Substitutions in an antibody Fv against a Shewanella Cro/CI family transcriptional regulator

The target was a Cro/CI family transcriptional regulator from Shewanella: MKTQDAINHFGGDDKAGRKTLAQTLHISQASVSQWGENVPRLQALLLEKITNGALKANDPLLVQLQLNHAA

The starting Fv, numbered sequentially along its heavy (H:) and light (L:) chains, was: VH: QVQLVESGPEMRKPGESLKISCKTSGYTFTNAYIAWVRQLPGKGLQWMGIIEPLDSEIRYHPSVQGHVTMSTDSSLTTAYLQWSSLKASDTGIYYCARYDRNSNSDDDWSSWGQGTLVTVSS VL: DIQLTQSPDSLAVSLGERATINCKSSQSLAGDPVLFLLMAWYQHKSGQPPKLLFFWVSIRQSGVSDRFSGSGSGTDFTLTIDNLQAEDVALYYCQHFSYGSLNFGQGTKLEIK

Backbone model:
Amino acid sequence: MKTQDAINHFGGDDKAGRKTLAQTLHISQASVSQWGENVPRLQALLLEKITNGALKANDPLLVQLQLNHAA
Amino acid sequence: QVQLVESGPEMRKPGESLKISCKTSGYTFTNAYIAWVRQLPGKGLQWMGIIEPLDSEIRYHPSVQGHVTMSTDSSLTTAYLQWSSLKASDTGIYYCARYDRNSNSDDDWSSWGQGTLVTVSS
Amino acid sequence: DIQLTQSPDSLAVSLGERATINCKSSQSLAGDPVLFLLMAWYQHKSGQPPKLLFFWVSIRQSGVSDRFSGSGSGTDFTLTIDNLQAEDVALYYCQHFSYGSLNFGQGTKLEIK
């Protein structure tokens, strides 16, 4: 998963996208700003699950994740 | 390999100062939170605070707010826990732990130091 | 500020039987799928650091026996140990982690009956 694709998914500009990513993942904006070209593995897994596959992690660990059954 | 190596056991009297350390290795120090967790005699595990080395943001558990100071030195990849004035009730085991929700490392959710025994008695 | 209540406080189980430990959060984690996932389980033996068993509710840490399982729904989280062995005697803690707080349950003491 490309970091820029995740940023674009969550915001209109890069600053807003990083802020929303940090809030959604419950991490600091500093942590998001540290990401390289690719989203870190565990964050990519969370993003695939919470976006219902709109962002792809392509990681076999995905099948072991339990999400709460919120609508 | 991720390792957290804590400083050795300490014996002190009430009112004395103390600074204990947690030397980390095997990961990028700014990629993870450092937490301090204690076990007082006859008690369970209790978190004391969380520090993010990346921006030096600190959050203390209310029970230790104002009593301890947490800090880091990124050049030494080391976290510190410090008392300006120890109490007998501070006697216990103090663990440092690394929590990596950013997971630039695929293998570790959390990693723990071996613990530092702190004994405070007259 | 999420408080965790474990049940039971102590448990005695015969060798080869199943031990079940429950953890209940003080607040519903429904509606935030990331907060729900931030639940972990630890085994703590005297003289050793806590050992991570599970993170994200159900993901087994490397080196943890498949006799252990973790699950959760809503506010309720469960650690199960099948075919109990003598080496499983320990304190067990649930733990919820967010970057702003790190709360443990009060612990459950597991003993051989």

All structures and outcomes below were computed, making them plausible predictions that no experiment has checked.

1. Isoleucine in place of L:Leu35 (CDR-L1) and methionine in place of L:Ser58 (CDR-L2) were predicted to be tolerated, with no real gain. Isoleucine rested against target His26 as leucine had, while methionine, lacking a hydroxyl, lost serine's hydrogen bond to the target Gln64 backbone. The starting Fv remained the parent sequence, the basis for each trial until outperformed.

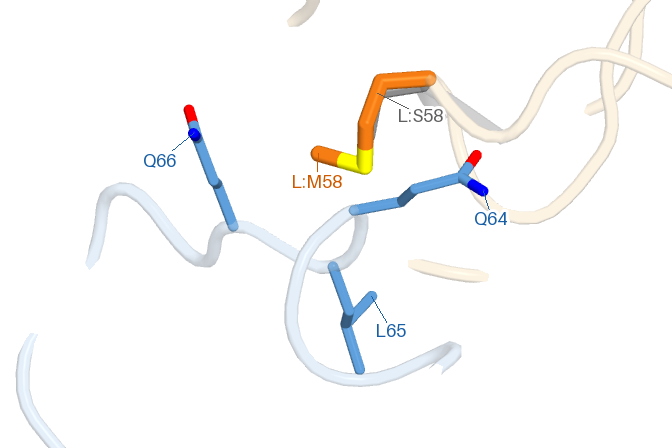
Methionine in place of L:Ser58 near target Gln64, Leu65 and Gln66, with the old side chain gray, the new one orange and target residues blue. The close-ups each come from a single predicted structure, whose polar contacts are dashed; the discussion ignores those that don't recur across predictions.

2. Leucine in place of both H:Tyr33 (CDR-H1) and L:Val57 (CDR-L2) left predicted affinity about the same. The original residues only grazed the target and neither leucine made lasting contact, suggesting that these positions contributed little at this stage. Neither substitution was kept.

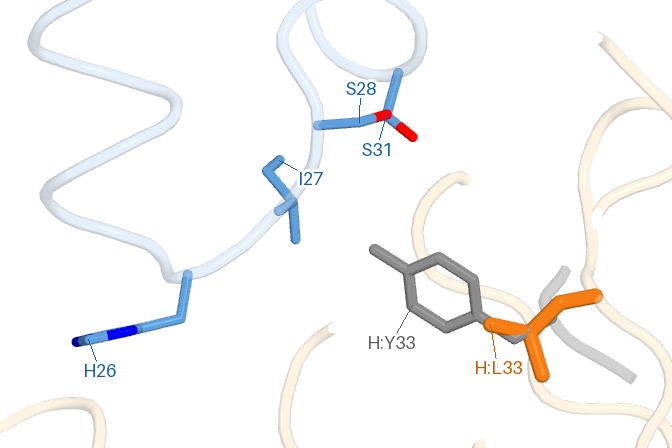
Leucine in place of H:Tyr33, with target His26, Ile27, Ser28 and Ser31.

3. Aspartate in place of H:Asn102 (CDR-H3) and leucine in place of L:Trp56 (CDR-L2) greatly increased predicted affinity. Asparagine had hydrogen-bonded to target Ser31; aspartate bonded to target Trp35 and Gln43, whose NH groups suit a carboxylate, and lay against Pro40. Tryptophan had covered target Leu42, Leu45, Leu46 and Leu65, whereas leucine touched only Leu46. The smaller residue may have let the loops settle differently, since H:Ser103 gained a backbone bond to target Arg41, but the two effects could not be separated. Both substitutions entered the parent sequence.

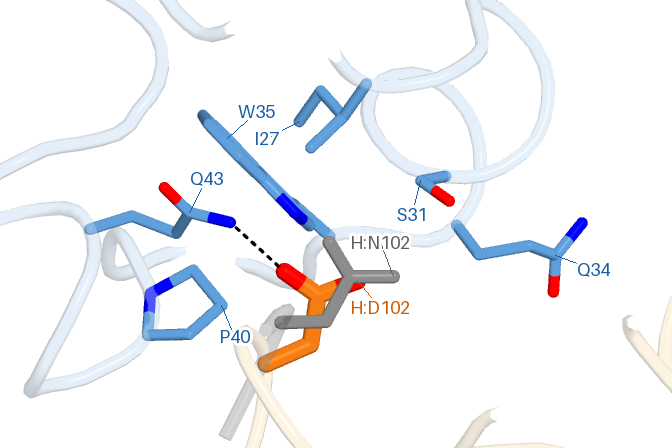
Aspartate in place of H:Asn102, with target Ser31, Trp35, Pro40 and Gln43.

4. Tryptophan in place of H:Leu54 (CDR-H2) and glutamate in place of H:Asp102 underperformed in silico. Tryptophan lost leucine's contact with target Gln34. Glutamate leaned on target Ile27 and gave up the bonds to Trp35 and Gln43, suggesting that those depended on side-chain length as well as charge.

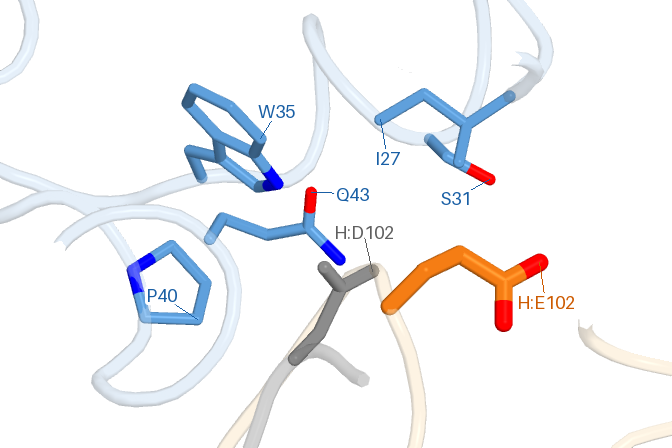
Glutamate in place of H:Asp102, with target Ile27, Trp35 and Gln43.

5. Tyrosine in place of L:Leu35 and alanine in place of L:Ile59 (CDR-L2) were predicted to be damaging. Tyrosine still met target His26. Isoleucine had nestled against target Leu61, Gln64 and Leu65, but alanine's methyl group hardly reached the leucines, probably leaving that hydrophobic surface poorly covered.

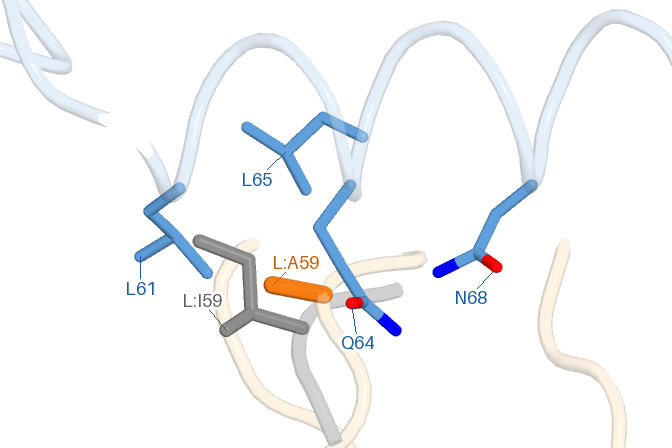
Alanine in place of L:Ile59, with target Leu61, Gln64 and Leu65.

6. With glutamate in place of H:Tyr33, isoleucine in place of H:Pro53 (CDR-H2) and tryptophan in place of L:Leu56, predicted affinity decreased sharply. Neither new heavy-chain residue engaged the target. Tryptophan regained target Leu42 and Leu65, yet the backbone bonds from H:Ser103 to target Arg41 and from L:Arg60 to target Gln64 disappeared. This was consistent with a penalty for bulk at L:56, without isolating it.

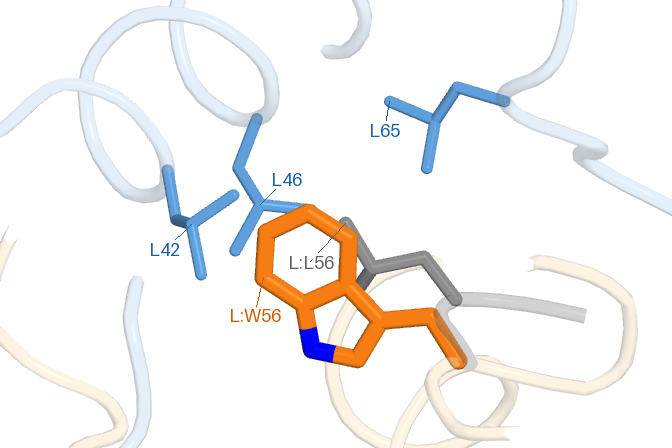
Tryptophan in place of L:Leu56, with target Leu42, Leu46 and Leu65.

7. Leucine in place of L:Val34 (CDR-L1) and lysine in place of L:Ile59 were predicted to be severely damaging. Valine had fitted against target Thr24, Leu25, His26 and Ile50, and isoleucine against Leu61, Gln64 and Leu65. A charge beside those leucines could be costly, but the Fv could not be placed reliably enough to show new contacts.

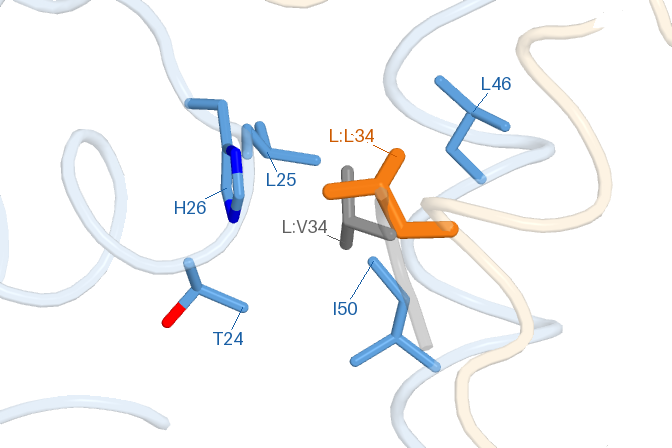
Leucine in place of L:Val34, with target Thr24, Leu25, His26 and Ile50.

8. Valine in place of H:Leu54 and alanine in place of H:Ser110 (CDR-H3) outperformed the parent sequence in silico and were carried forward. Valine kept contact with target Gln34 and added Ala30, while H:Ser103 gained a backbone bond to target Leu42. Neither residue at H:110 held any steady target contact, so any contribution from alanine was probably indirect.

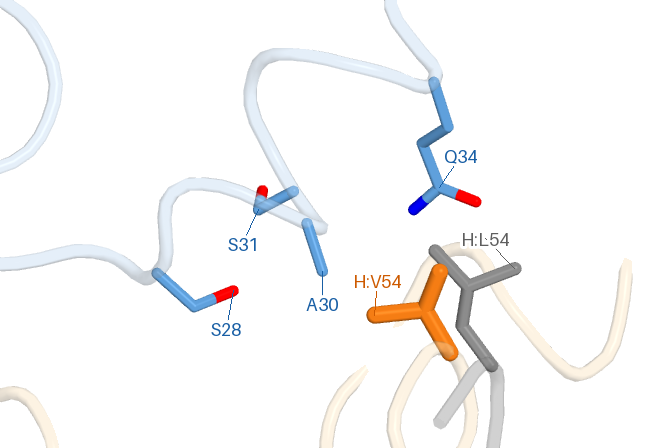
Valine in place of H:Leu54, with target Ala30, Ser31 and Gln34.

9. Glutamate in place of H:Ser103 (CDR-H3) and phenylalanine in place of L:Tyr99 (CDR-L3) decreased predicted affinity. Glutamate lost serine's packing and backbone bond with target Leu42, only brushing Pro40 and Arg41. Phenylalanine kept target Ile27 and Ser28 but let go of His26. H:Arg101 and H:Asp102 also lost hydrogen bonds to target Gln43, suggesting a disturbance along CDR-H3.

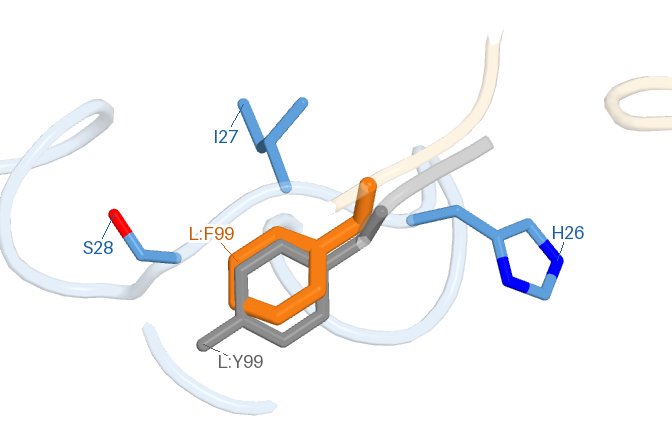
Phenylalanine in place of L:Tyr99, with target His26, Ile27 and Ser28.

10. Leucine in place of H:Val54, glutamate in place of H:Ser103 and phenylalanine in place of L:Tyr99 were predicted to be advantageous, and all joined the parent sequence. Leucine reached target Ser31 as well as Ala30 and Gln34, glutamate made a backbone bond with target Arg41, and phenylalanine had no lasting contact. H:Asn31 gained a hydrogen bond to target Gln34, and H:Arg101 to target Ser31. Only H:54 differed from trial 9, so leucine was favored over valine here, perhaps for its reach. Given trial 8, that preference may depend on the surrounding sequence.

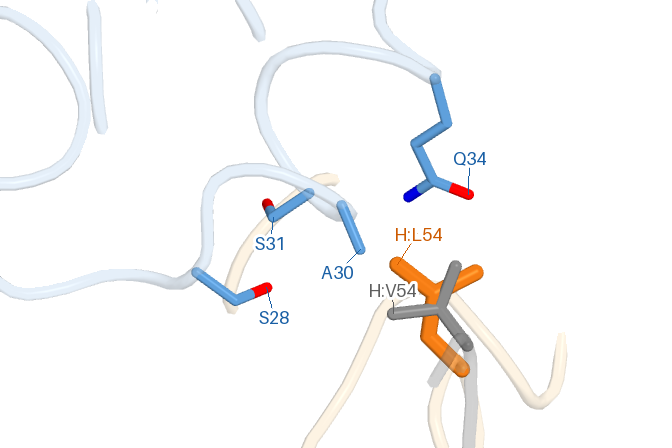
Leucine in place of H:Val54, with target Ala30, Ser31 and Gln34.

11. Lysine in place of H:Leu54, threonine in place of L:Leu37 (CDR-L1) and valine in place of L:Leu56 underperformed badly in silico. The Fv shifted, and lysine retained only target Ala30. Threonine traded target Leu46 and Lys49 for Leu67, while valine traded Leu42 and Leu46 for Leu65. The shorter light-chain residues may have been unable to hold the helix carrying target Leu46.

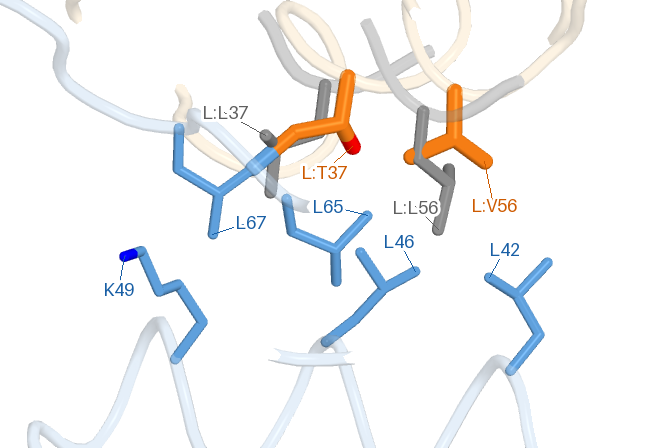
Valine in place of L:Leu56 and threonine in place of L:Leu37, with target Leu42, Leu46, Lys49, Leu65 and Leu67.

12. Phenylalanine in place of H:Tyr33, threonine in place of L:Pro33 (CDR-L1) and alanine in place of L:Ser58 were predicted to be highly damaging. Phenylalanine lost tyrosine's faint contacts, and threonine preserved proline's contact with target Ile50. Alanine touched target Asn68 but lost serine's hydrogen bonds to it and to the Gln64 backbone. The missing hydroxyl may have mattered here, though its removal was tolerated in trial 1, so the contacts only partly explained the drop.

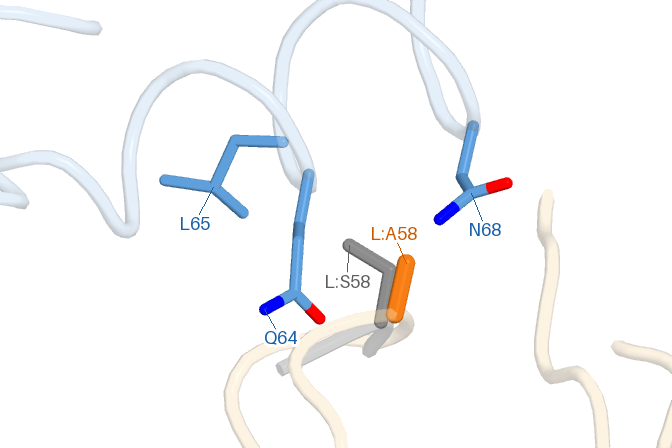
Alanine in place of L:Ser58, with target Gln64, Leu65 and Asn68.

13. With isoleucine in place of H:Leu54 and arginine in place of L:Ile59, predicted affinity fell steeply. The new isoleucine missed target Ser31. Arginine left target Leu61 and Leu65 for Leu45 and formed a salt bridge with Asp59, but also approached the positively charged Arg41. The Fv shifted, and H:Trp109 (CDR-H3) lost target Arg41 and Leu61. Repulsion and lost packing plausibly outweighed the salt bridge.

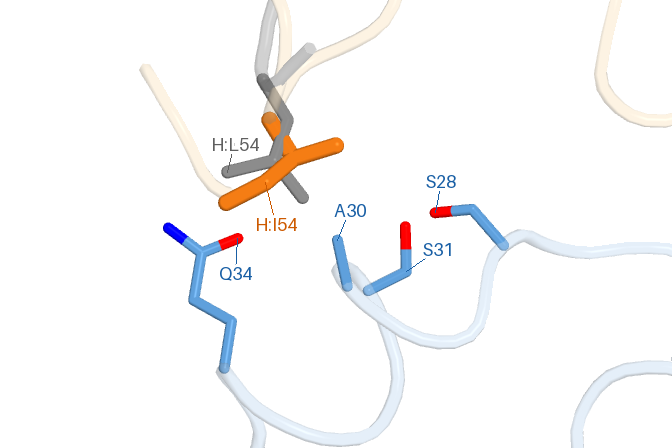
Isoleucine in place of H:Leu54, with target Ser28, Ala30, Ser31 and Gln34.

14. Valine in place of H:Asp100 and glutamine in place of H:Arg101, both in CDR-H3, underperformed in silico. Valine, like aspartate, merely skimmed target Leu42. Glutamine preserved the contact with target Ile27 and the backbone bond to Gln43, but lost arginine's packing and hydrogen bond at Ser31, possibly because it was shorter.

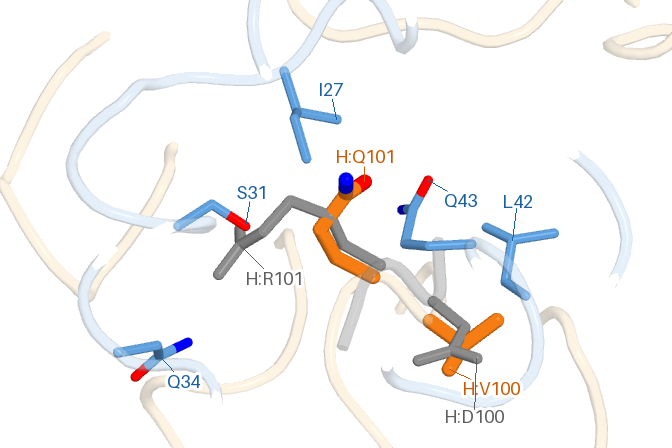
Glutamine in place of H:Arg101 and valine in place of H:Asp100, with target Ile27, Ser31, Leu42 and Gln43.

15. Phenylalanine in place of H:Tyr33 and serine in place of H:Asp107 (CDR-H3) greatly decreased predicted affinity. Tyrosine's light contacts with target His26 and Ile27 vanished, as did aspartate's with Arg41. These small losses hardly explained the outcome, though H:Trp109 also parted from target Arg41 and Leu61, hinting at an indirect effect on loop shape.

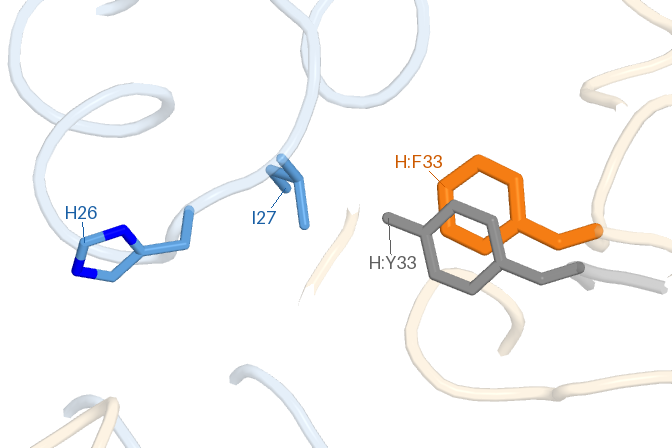
Phenylalanine in place of H:Tyr33, with target His26 and Ile27.

16. Glycine in place of both L:Asp32 (CDR-L1) and L:Ile59 was predicted to be very damaging. Aspartate had hydrogen-bonded to target His26, and isoleucine had covered target Leu61 and Leu65. No trustworthy arrangement of the complex emerged, perhaps because glycine removed these side chains and loosened both loops.

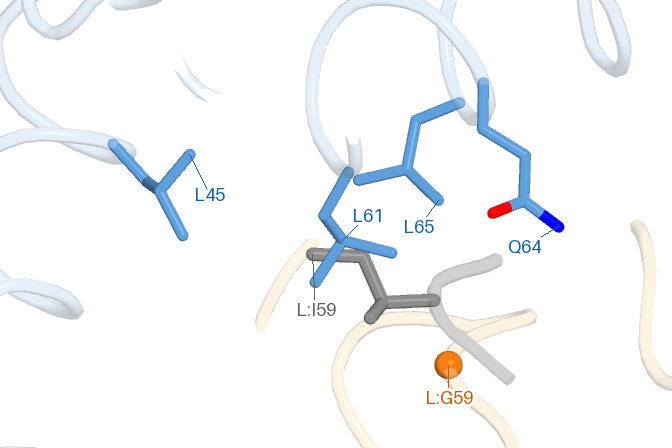
Glycine in place of L:Ile59, with target Leu45, Leu61 and Leu65.

17. Isoleucine in place of H:Leu54, proline in place of H:Asn104 (CDR-H3) and tyrosine in place of L:Ile59 underperformed by a wide margin in silico. Isoleucine again missed target Ser31, and tyrosine held target Leu61 without Leu65. Proline met target Leu42, whereas asparagine had made only glancing contacts. Its rigid ring may have reshaped the loop, since H:Asp102 lost its bonds to target Ser31 and Gln34.

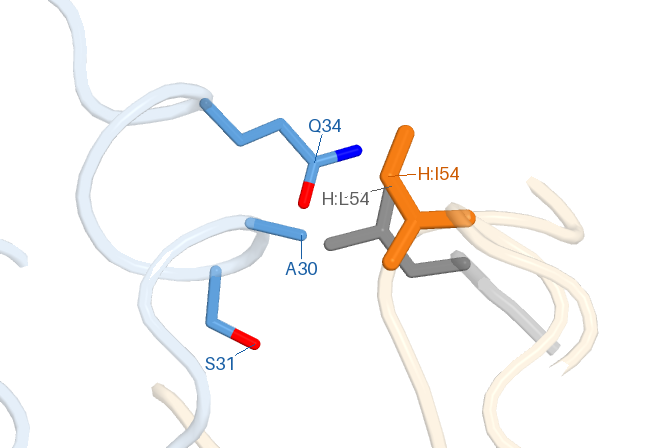
Isoleucine in place of H:Leu54, with target Ala30, Ser31 and Gln34.

18. Aspartate in place of H:Arg101 and threonine in place of L:Ile59 brought a large decrease in predicted affinity. The short, oppositely charged aspartate lost target Ile27, Ser31 and Gln43 and scarcely reached Pro40. The more polar threonine left target Leu61 and Leu65 and just grazed Lys49. The Fv shifted, probably because both chains had lost an anchor.

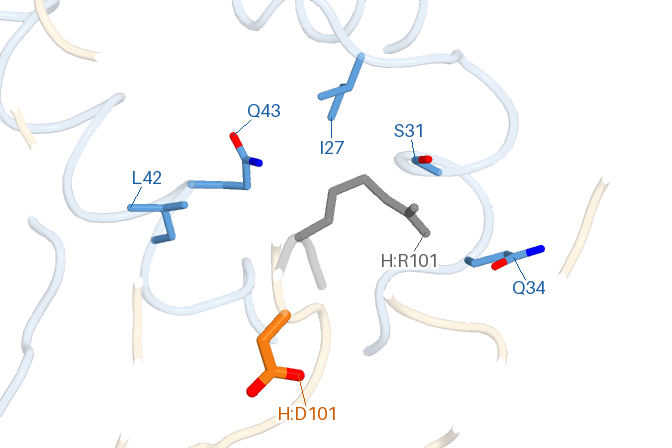
Aspartate in place of H:Arg101, with target Ile27, Ser31 and Gln43.

The best design came from trial 10 and far outperformed the starting Fv in silico, carrying H:Asp102, H:Glu103, H:Ala110, L:Leu56 and L:Phe99: VH: QVQLVESGPEMRKPGESLKISCKTSGYTFTNAYIAWVRQLPGKGLQWMGIIEPLDSEIRYHPSVQGHVTMSTDSSLTTAYLQWSSLKASDTGIYYCARYDRDENSDDDWASWGQGTLVTVSS VL: DIQLTQSPDSLAVSLGERATINCKSSQSLAGDPVLFLLMAWYQHKSGQPPKLLFFLVSIRQSGVSDRFSGSGSGTDFTLTIDNLQAEDVALYYCQHFSFGSLNFGQGTKLEIK

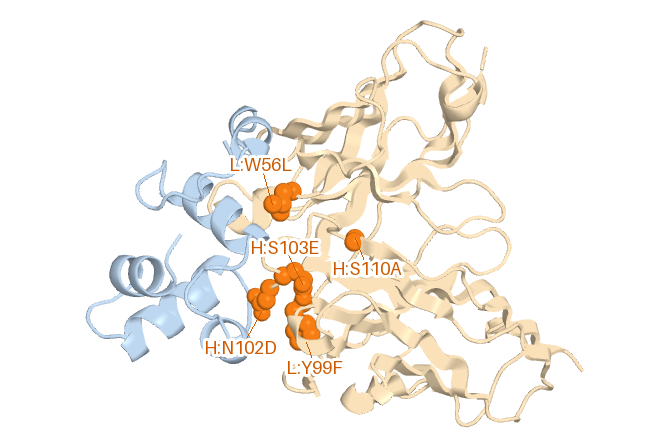
The final complex, with the target pale blue, the binder pale orange and side chains that differ from the start as orange spheres.

Overall, the predictions favored hydrogen-bonding side chains against the target's polar stretch from Ser31 to Trp35: a long arginine at H:101 and a short aspartate at H:102, with H:Leu54 packed alongside. Against the target's leucine-rich helices, they favored medium-sized aliphatic residues at L:37, L:56 and L:59, supported by H:Trp109. L:Asp32 and L:Ser58 added hydrogen bonds at target His26 and Asn68, respectively.

The predictions disfavored designs that shortened H:101, lengthened H:102, put tryptophan or lysine at H:54, or put tryptophan or valine at L:56. Every trial that gave L:59 a tiny, polar, charged or aromatic residue also underperformed. Because the substitutions came in groups, most of these single-position preferences remain inferences.